User: The target is the archaeal DNA-directed RNA polymerase subunit Rpo11: MELNIIKEEKDMLQVELVGETHTLANILKEELYEDPKVKGAAYVKEDSLTSNPRIVIRTSGKKPMTALKDAAKRIQKQTDDFVSKFERAN

The starting antibody Fv is: VH: EVQLVESGGGLVQPGGSLRLSCAASGFSISVSSIHWVRQAPGKGLEWVASINGLLDKISYADSVKGRFTISADTSKNTAYLQMNSLRAEDTAVYYCARVRVPLFFPGSGFSFDYWGQGTLVTVSS VL: DIQMTQSPSSLSASVGDRVTITCRASQSISNYLAWYQQKPGSAPSLLIYSASSLQSGVPSRFSGSRSGTDFTLTISSLQPEDFATYYCQQGNRSYPITFGQGTKVEIK

Modelled complex:
Amino acid sequence: MELNIIKEEKDMLQVELVGETHTLANILKEELYEDPKVKGAAYVKEDSLTSNPRIVIRTSGKKPMTALKDAAKRIQKQTDDFVSKFERAN
Amino acid sequence: EVQLVESGGGLVQPGGSLRLSCAASGFSISVSSIHWVRQAPGKGLEWVASINGLLDKISYADSVKGRFTISADTSKNTAYLQMNSLRAEDTAVYYCARVRVPLFFPGSGFSFDYWGQGTLVTVSS
Amino acid sequence: DIQMTQSPSSLSASVGDRVTITCRASQSISNYLAWYQQKPGSAPSLLIYSASSLQSGVPSRFSGSRSGTDFTLTISSLQPEDFATYYCQQGNRSYPITFGQGTKVEIK
């Protein structure tokens, strides 16, 4: 999945998701909602024939880019923890 | 169109320094993972360093730790490799490459979907 | 570190031949393996990711497979433009990222 920054403002970030990663986009959106400073995270679908999916992130008290990166770090830690436990059990 | 363009290679004496640049276009390095991979003349590929803008993580190969520093300037959409205390064994073509997916998932791994053309570094007395 | 042992180091084949290149990981890497093609004077280009997924724009004569820690790149019908060196690369979550030593394919 490619993340492309479409628009960045003080309290709003719009990113475009390039590639075949709707599953990853949904995981990212769900993780963003775990941050109490994220006031909105919307998965915007434009015309499916011509456009990539977009996530619009709105925050208060934290930059939207920081919220995106914090969510990505949490996702990566959860994935690493899962893989570690699976490797130990086998 | 995604592109990576390396520059800054050249001839340098042992113990010298060079700074390589990797100018990116068509994507944002602030949310991507950029790696340096080198190839000595007539040899295979060796991973050198990475900077992951999405995870704010930097990693180095043991052979370059303490001598090389990877960095990025998001305002110029450019990654850098500062190479100090250069040795003859650092002679190589240096490529910058982007990881296809900057997060690691089960069923996915790190692979490099776009590469620059390479820049030659020659360390010779 | 995860060592990737690639074989053969070189091969010579005719147009139309089926070519196989193998790569073995020194420990389990799941399906986190990529294959690259490198032509003389050029950067590597991605052929296969996740052991068997074909990169966009890559001809369907290329395929990848996995059996445990053994991985295979297959060219079903070798073409003149397939003259190149091929590398496997493990992309496990642990650094360093490592490559096989390469396989030079020469077209007779």

Where is the site?

Reply: It spans the target's N-terminal residues and a helical face from M65 to E87, along with L24 and I27. All structures and binding effects here are computed, not measured. HC and LC mark the antibody's heavy and light chains, each numbered sequentially; other residues are the target's.

User: The first round combines HC D56→Q, R98→S and L103→E. HC D56 forms salt bridges with K69 and K73, HC R98 pairs with E2, and HC L103 rests on A72. What happens?

Reply: The variant is predicted to bind much more weakly, with no reliable pose. Removing charge pairs and putting an acid against a nonpolar patch could both contribute, so we keep the starting design.

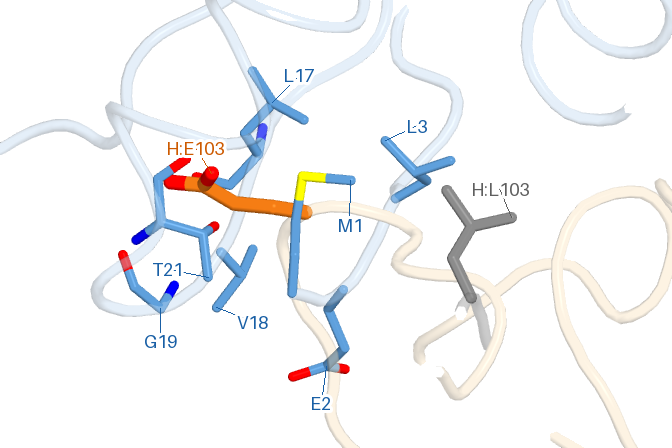
HC L103→E overlaid on the earlier pose near M1, E2 and L3, with old side chains gray, new ones orange and target residues blue. Throughout, dashed lines are the polar contacts of just the one model drawn; the discussion ignores those that don't recur across predictions.

User: What about HC F27→I and P106→V? The phenylalanine grazes E2 and N4, and the proline lies against T79.

Reply: The calculation disfavors them. HC V106 makes no lasting contact, HC F104 loses its backbone hydrogen bond to Q76, and I75 meets HC F104 instead of HC F105. The proline may help shape this loop, so it stays, as does HC F27.

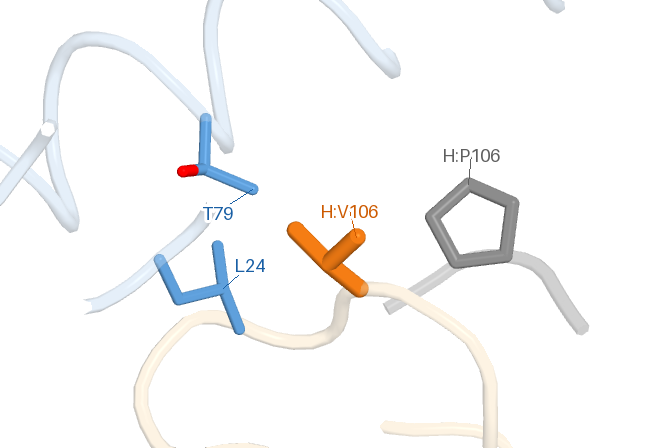
HC P106→V near L24 and T79, with the old binder overlaid on the new pose.

User: Suppose we make HC R98→Q and L103→V, where the original residues touch E2 and A72 respectively?

Reply: The predicted effect is strongly negative, and the pose becomes uncertain. Glutamine cannot form a salt bridge, and valine may fall short of A72.

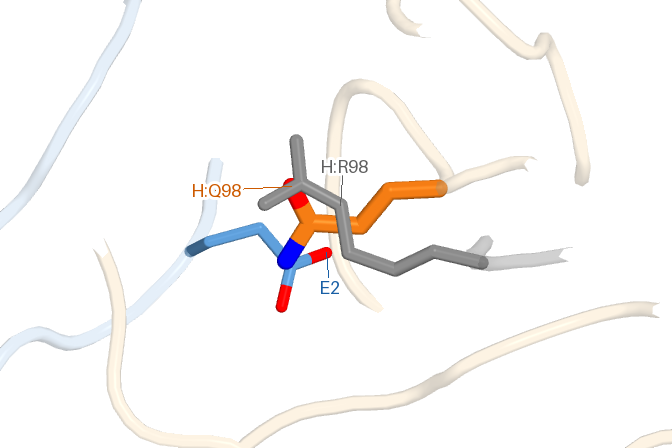
HC R98→Q beside E2.

User: Next come HC L55→Q, L103→Y and P106→F. HC L55 lies across A72, K73 and Q76, while the other two meet A72 and T79.

Reply: This set is heavily disfavored by the calculation and yields no dependable pose. The aromatic rings may crowd the helix, while glutamine offers it less nonpolar surface.

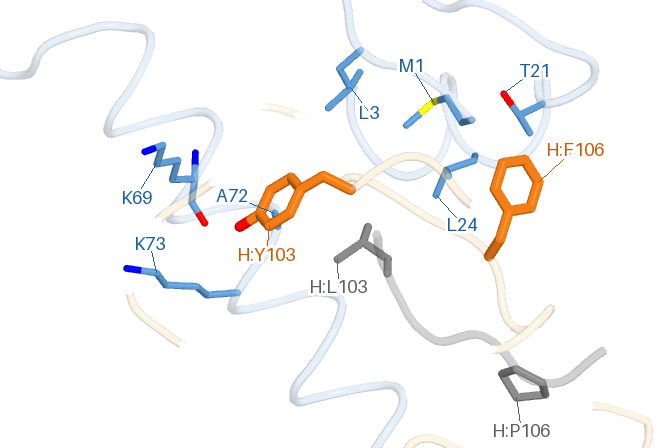
HC P106→F and L103→Y overlaid on the earlier pose near L24, K69, A72 and K73.

User: How do HC G26→K and F104→Y fare? The glycine brushes E2, and the phenylalanine's backbone hydrogen-bonds to Q76.

Reply: Predicted binding is about the same, so neither is adopted. HC Y104 retains the bond, as a backbone contact reasonably might, and HC K26 finds no stable partner. HC R98 stops packing against E2, and LC R93 loses its salt bridge to E87.

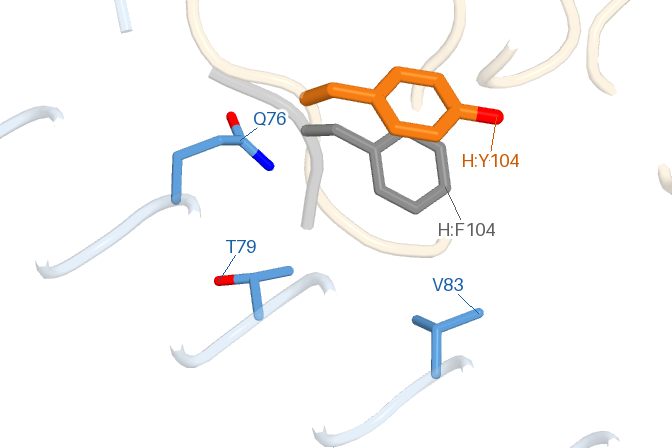
HC F104→Y near Q76, T79 and V83.

User: And HC F27→L, S28→R and R98→Q? HC F27 skims E2 and N4, HC S28 sits on I5, and HC R98 pairs with E2.

Reply: Much weaker binding is predicted, without a trustworthy pose. The E2 charge pair is removed again, and arginine may be too bulky beside I5.

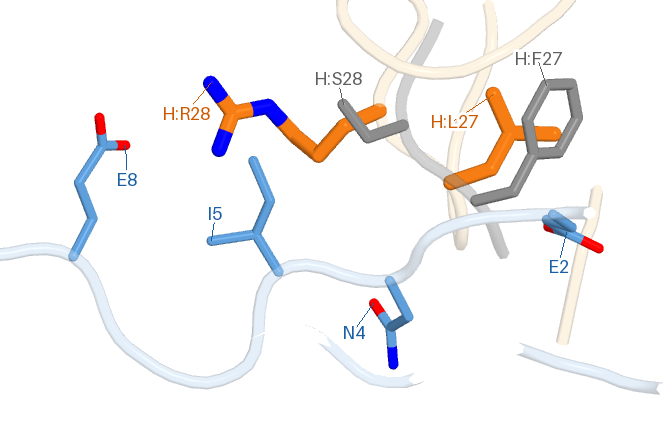
HC S28→R and F27→L near E2, N4, I5 and E8.

User: Take HC G53→P, D56→F and R98→L. The glycine's backbone hydrogen-bonds to K69, the aspartate pairs with K69 and K73, and the arginine with E2.

Reply: The calculation strongly disfavors them and settles on no pose. Nonpolar side chains cannot replace salt bridges, and proline may distort the backbone facing K69.

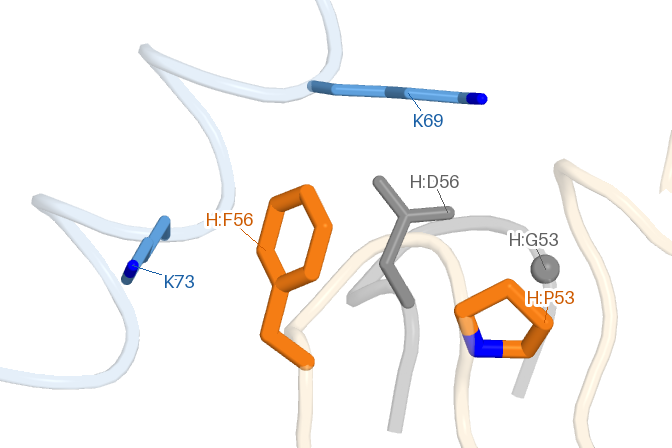
HC D56→F and G53→P beside K69 and K73.

User: What of HC R98→N and P106→H, replacing the partners of E2 and T79?

Reply: Again the predicted effect is very negative, with the pose unresolved. Every replacement of HC R98 so far fares badly, which suggests its charge matters, though other changes always accompany it.

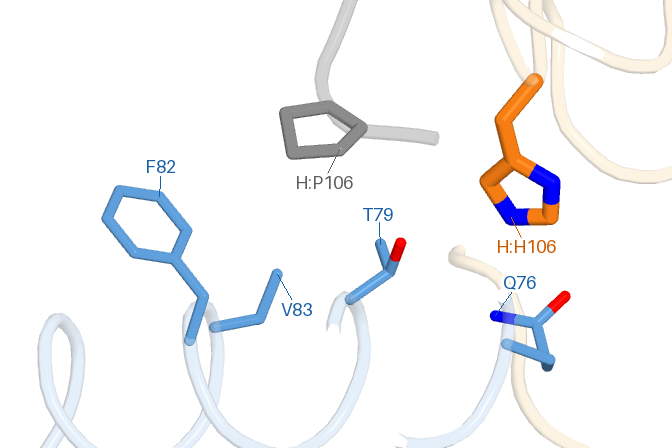
HC P106→H overlaid on the earlier pose near Q76, T79, F82 and V83.

User: This round has HC R100→A, HC F105→L and LC S30→Y. HC R100 hardly reaches M1, HC F105 nestles against L24 and I75, and LC S30 has no regular contact.

Reply: That design is predicted to bind far more weakly and cannot be placed with confidence. Leucine may underfill the hydrophobic space between L24 and I75, though the other changes could also be responsible.

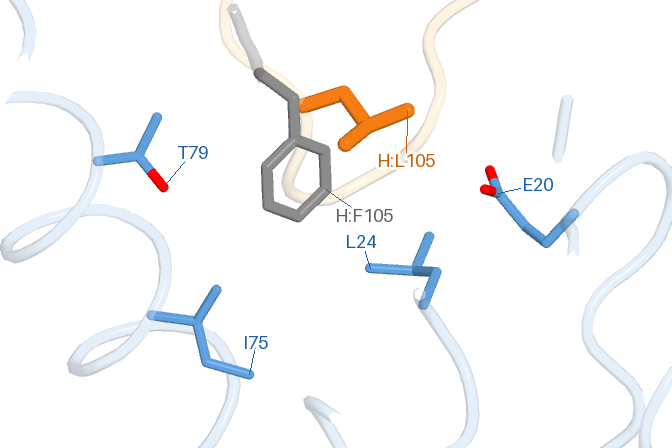
HC F105→L near E20, L24, I75 and T79.

User: Consider HC S30→I and L55→M. The serine lightly touches I5, M65 and K69; the leucine covers A72, K73 and Q76.

Reply: The pair is sharply disfavored in the prediction, and no convincing pose emerges. Both new residues could plausibly pack here, so the contacts offer no clear explanation.

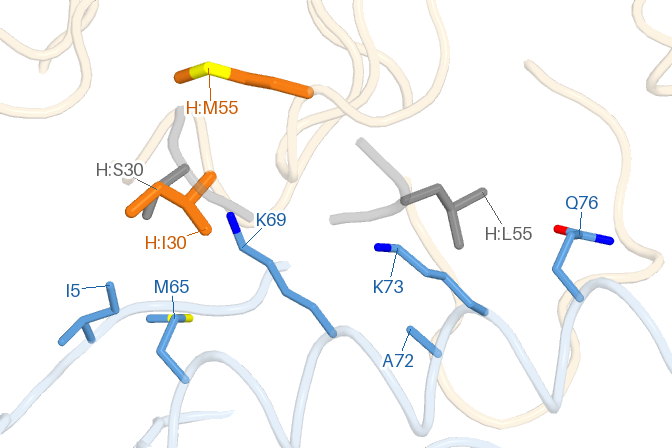
HC L55→M and S30→I overlaid on the earlier pose near I5, M65, K69, A72, K73 and Q76.

User: How about HC L54→F and L55→H? The first leucine contacts L3 and A72, the second A72, K73 and Q76.

Reply: Predicted binding is far weaker, and the placement is unreliable. Flat rings may fit around A72 less well than branched leucines. The starting design remains the best design so far.

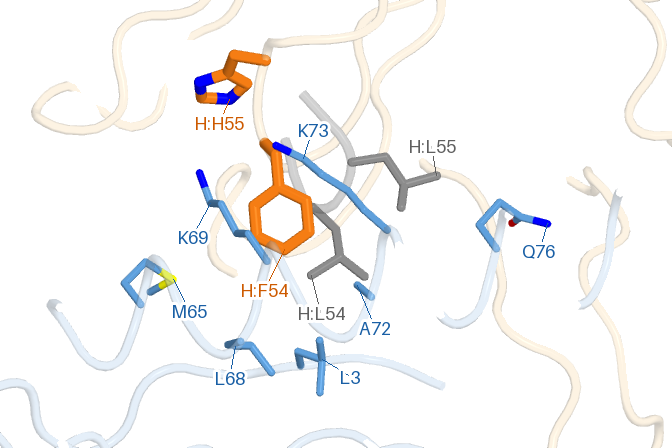
HC L54→F and L55→H overlaid on the earlier pose near L3, L68, K69, A72, K73 and Q76.

User: What about HC S30→E and D56→E? The serine only brushes I5, M65 and K69, while the aspartate pairs with K69 and K73.

Reply: This variant is predicted to bind more tightly, and both changes carry forward. HC E30 packs against M65 and K69 and forms a salt bridge to K69. HC E56 retains the charge pairs and now also lies against K69. Longer acids probably suit these lysines, enough to offset HC E30 approaching the like-charged E8.

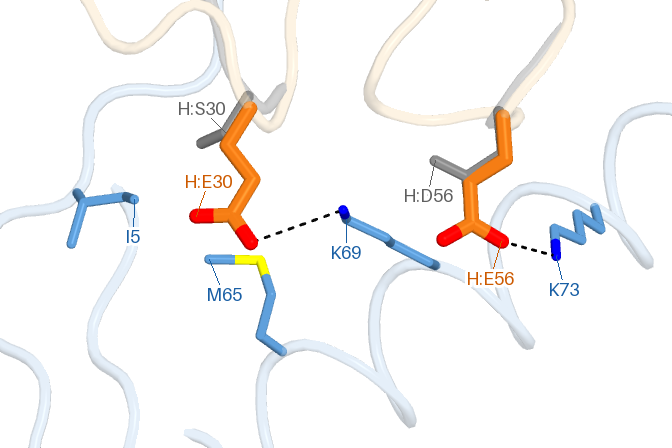
HC D56→E and S30→E near I5, M65, K69 and K73.

User: From there, what do HC L54→V and E56→L do? The leucine rests on L3 and A72, and the glutamate pairs with K69 and K73.

Reply: Their predicted effect is strongly negative, with no secure pose, so both are dropped. Valine shortens a hydrophobic contact, and leucine removes a charge. Like the earlier neutral replacements, this hints that HC position 56 needs an acid.

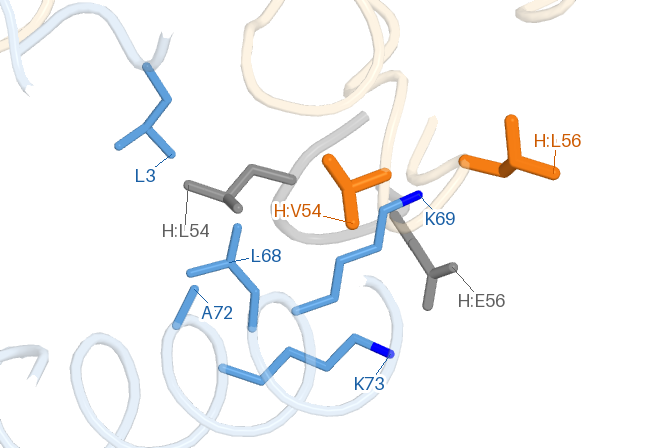
HC L54→V and E56→L overlaid on the earlier pose near L3, L68, K69, A72 and K73.

User: Next are HC V99→L and V101→T. HC V99 has no persistent target contact, and HC V101 now only grazes M1.

Reply: The calculation favors them, and both join the best design so far. HC T101 packs against M1, while HC L99 still makes no stable contact. A subtle adjustment of the loop is possible, but the contacts explain little.

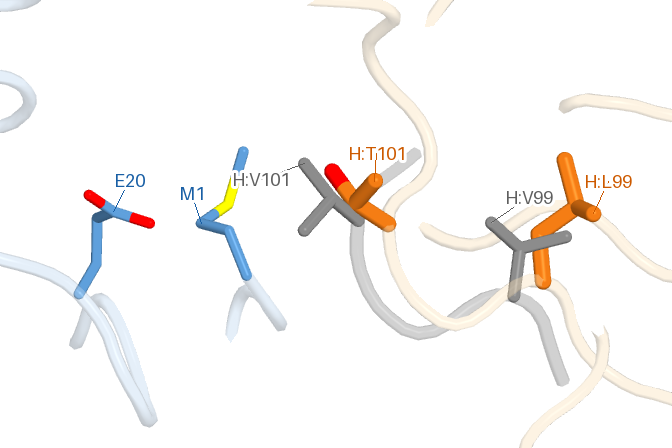
HC V101→T and V99→L near M1 and E20.

User: And HC F104→L with LC S94→F and I97→A? HC F104 leans on Q76 and hydrogen-bonds to it through the backbone; neither LC residue consistently touches the target.

Reply: Tighter binding is predicted, and all three are kept. LC F94 covers D80, V83 and S84, and the HC L104 backbone bonds to T79 as well as Q76. LC A97 stays out of contact. HC S28 regains its contact with I5, while HC L54 loses one with K69. The added aromatic packing and backbone bonding probably help, but their shares cannot be separated.

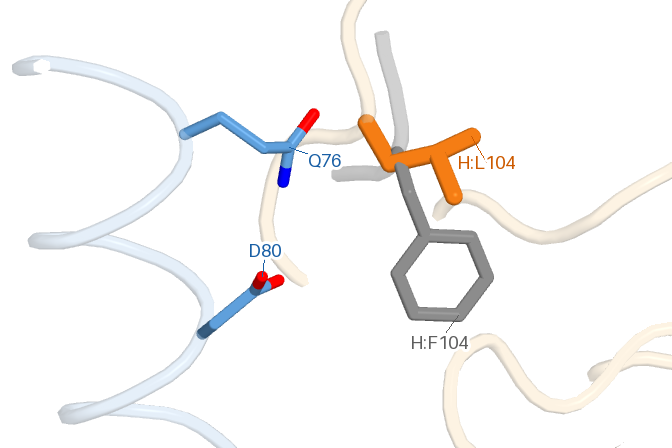
HC F104→L near Q76 and D80.

User: What follows from LC R93→K and F94→N? The arginine now pairs with D80, and the phenylalanine lies over D80, V83 and S84.

Reply: The design is predicted to bind much more weakly, and neither change is kept. LC K93 preserves the salt bridge and packs on D80, but LC N94 makes no lasting contact. Also lost are HC S28 against I5, HC L103 against I75 and the HC L104 bond to T79. Since the charge pair survives, losing the ring is the likelier cause.

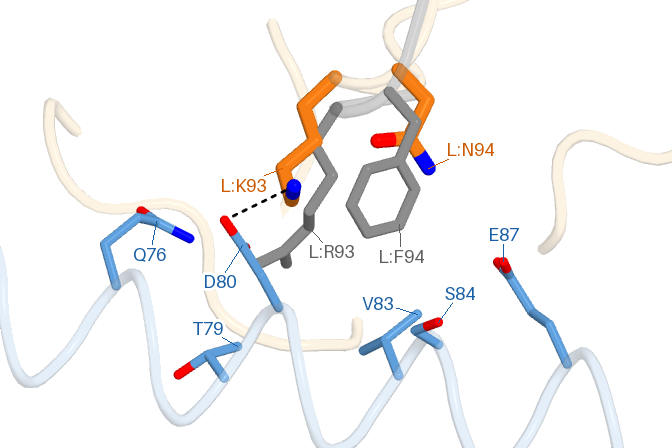
LC R93→K and F94→N near Q76, T79, D80, V83, S84 and E87.

User: Which design is best overall?

Reply: It carries HC S30→E, D56→E, V99→L, V101→T and F104→L, plus LC S94→F and I97→A. It is predicted to bind much more tightly than the start, with a confidently modelled interface.

Its sequence is: VH: EVQLVESGGGLVQPGGSLRLSCAASGFSIEVSSIHWVRQAPGKGLEWVASINGLLEKISYADSVKGRFTISADTSKNTAYLQMNSLRAEDTAVYYCARLRTPLLFPGSGFSFDYWGQGTLVTVSS VL: DIQMTQSPSSLSASVGDRVTITCRASQSISNYLAWYQQKPGSAPSLLIYSASSLQSGVPSRFSGSRSGTDFTLTISSLQPEDFATYYCQQGNRFYPATFGQGTKVEIK

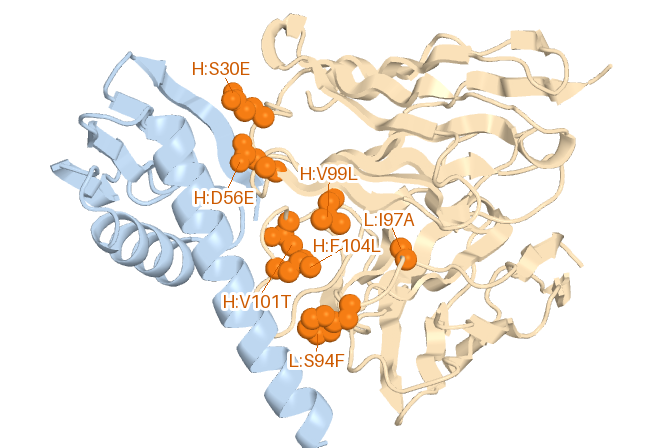
The final complex, with the target pale blue, the binder pale orange and changed side chains as orange spheres.

User: So what does this target want from a binder?

Reply: The predictions favor hydrophobic packing flanked by complementary charges, though combined changes make each position's role an inference. Glutamates at HC 30 and 56 suit K69 and K73, while arginine at HC 98 meets E2 and a basic residue at LC 93 meets D80.

Between them, the favored design has leucines at HC 54, 55 and 103 around A72, and phenylalanine at HC 105 against L24, I27 and I75. HC P106 rests on T79, F82 and V83, and LC F94 extends the packing to S84. The backbones of HC G53 and L104 hydrogen-bond to K69 and to Q76 and T79, respectively.

The calculations argue against neutralizing HC 56 or 98, resizing the leucines around A72 or making them polar, replacing HC P106, and trading the rings at HC 105 or LC 94 for smaller side chains.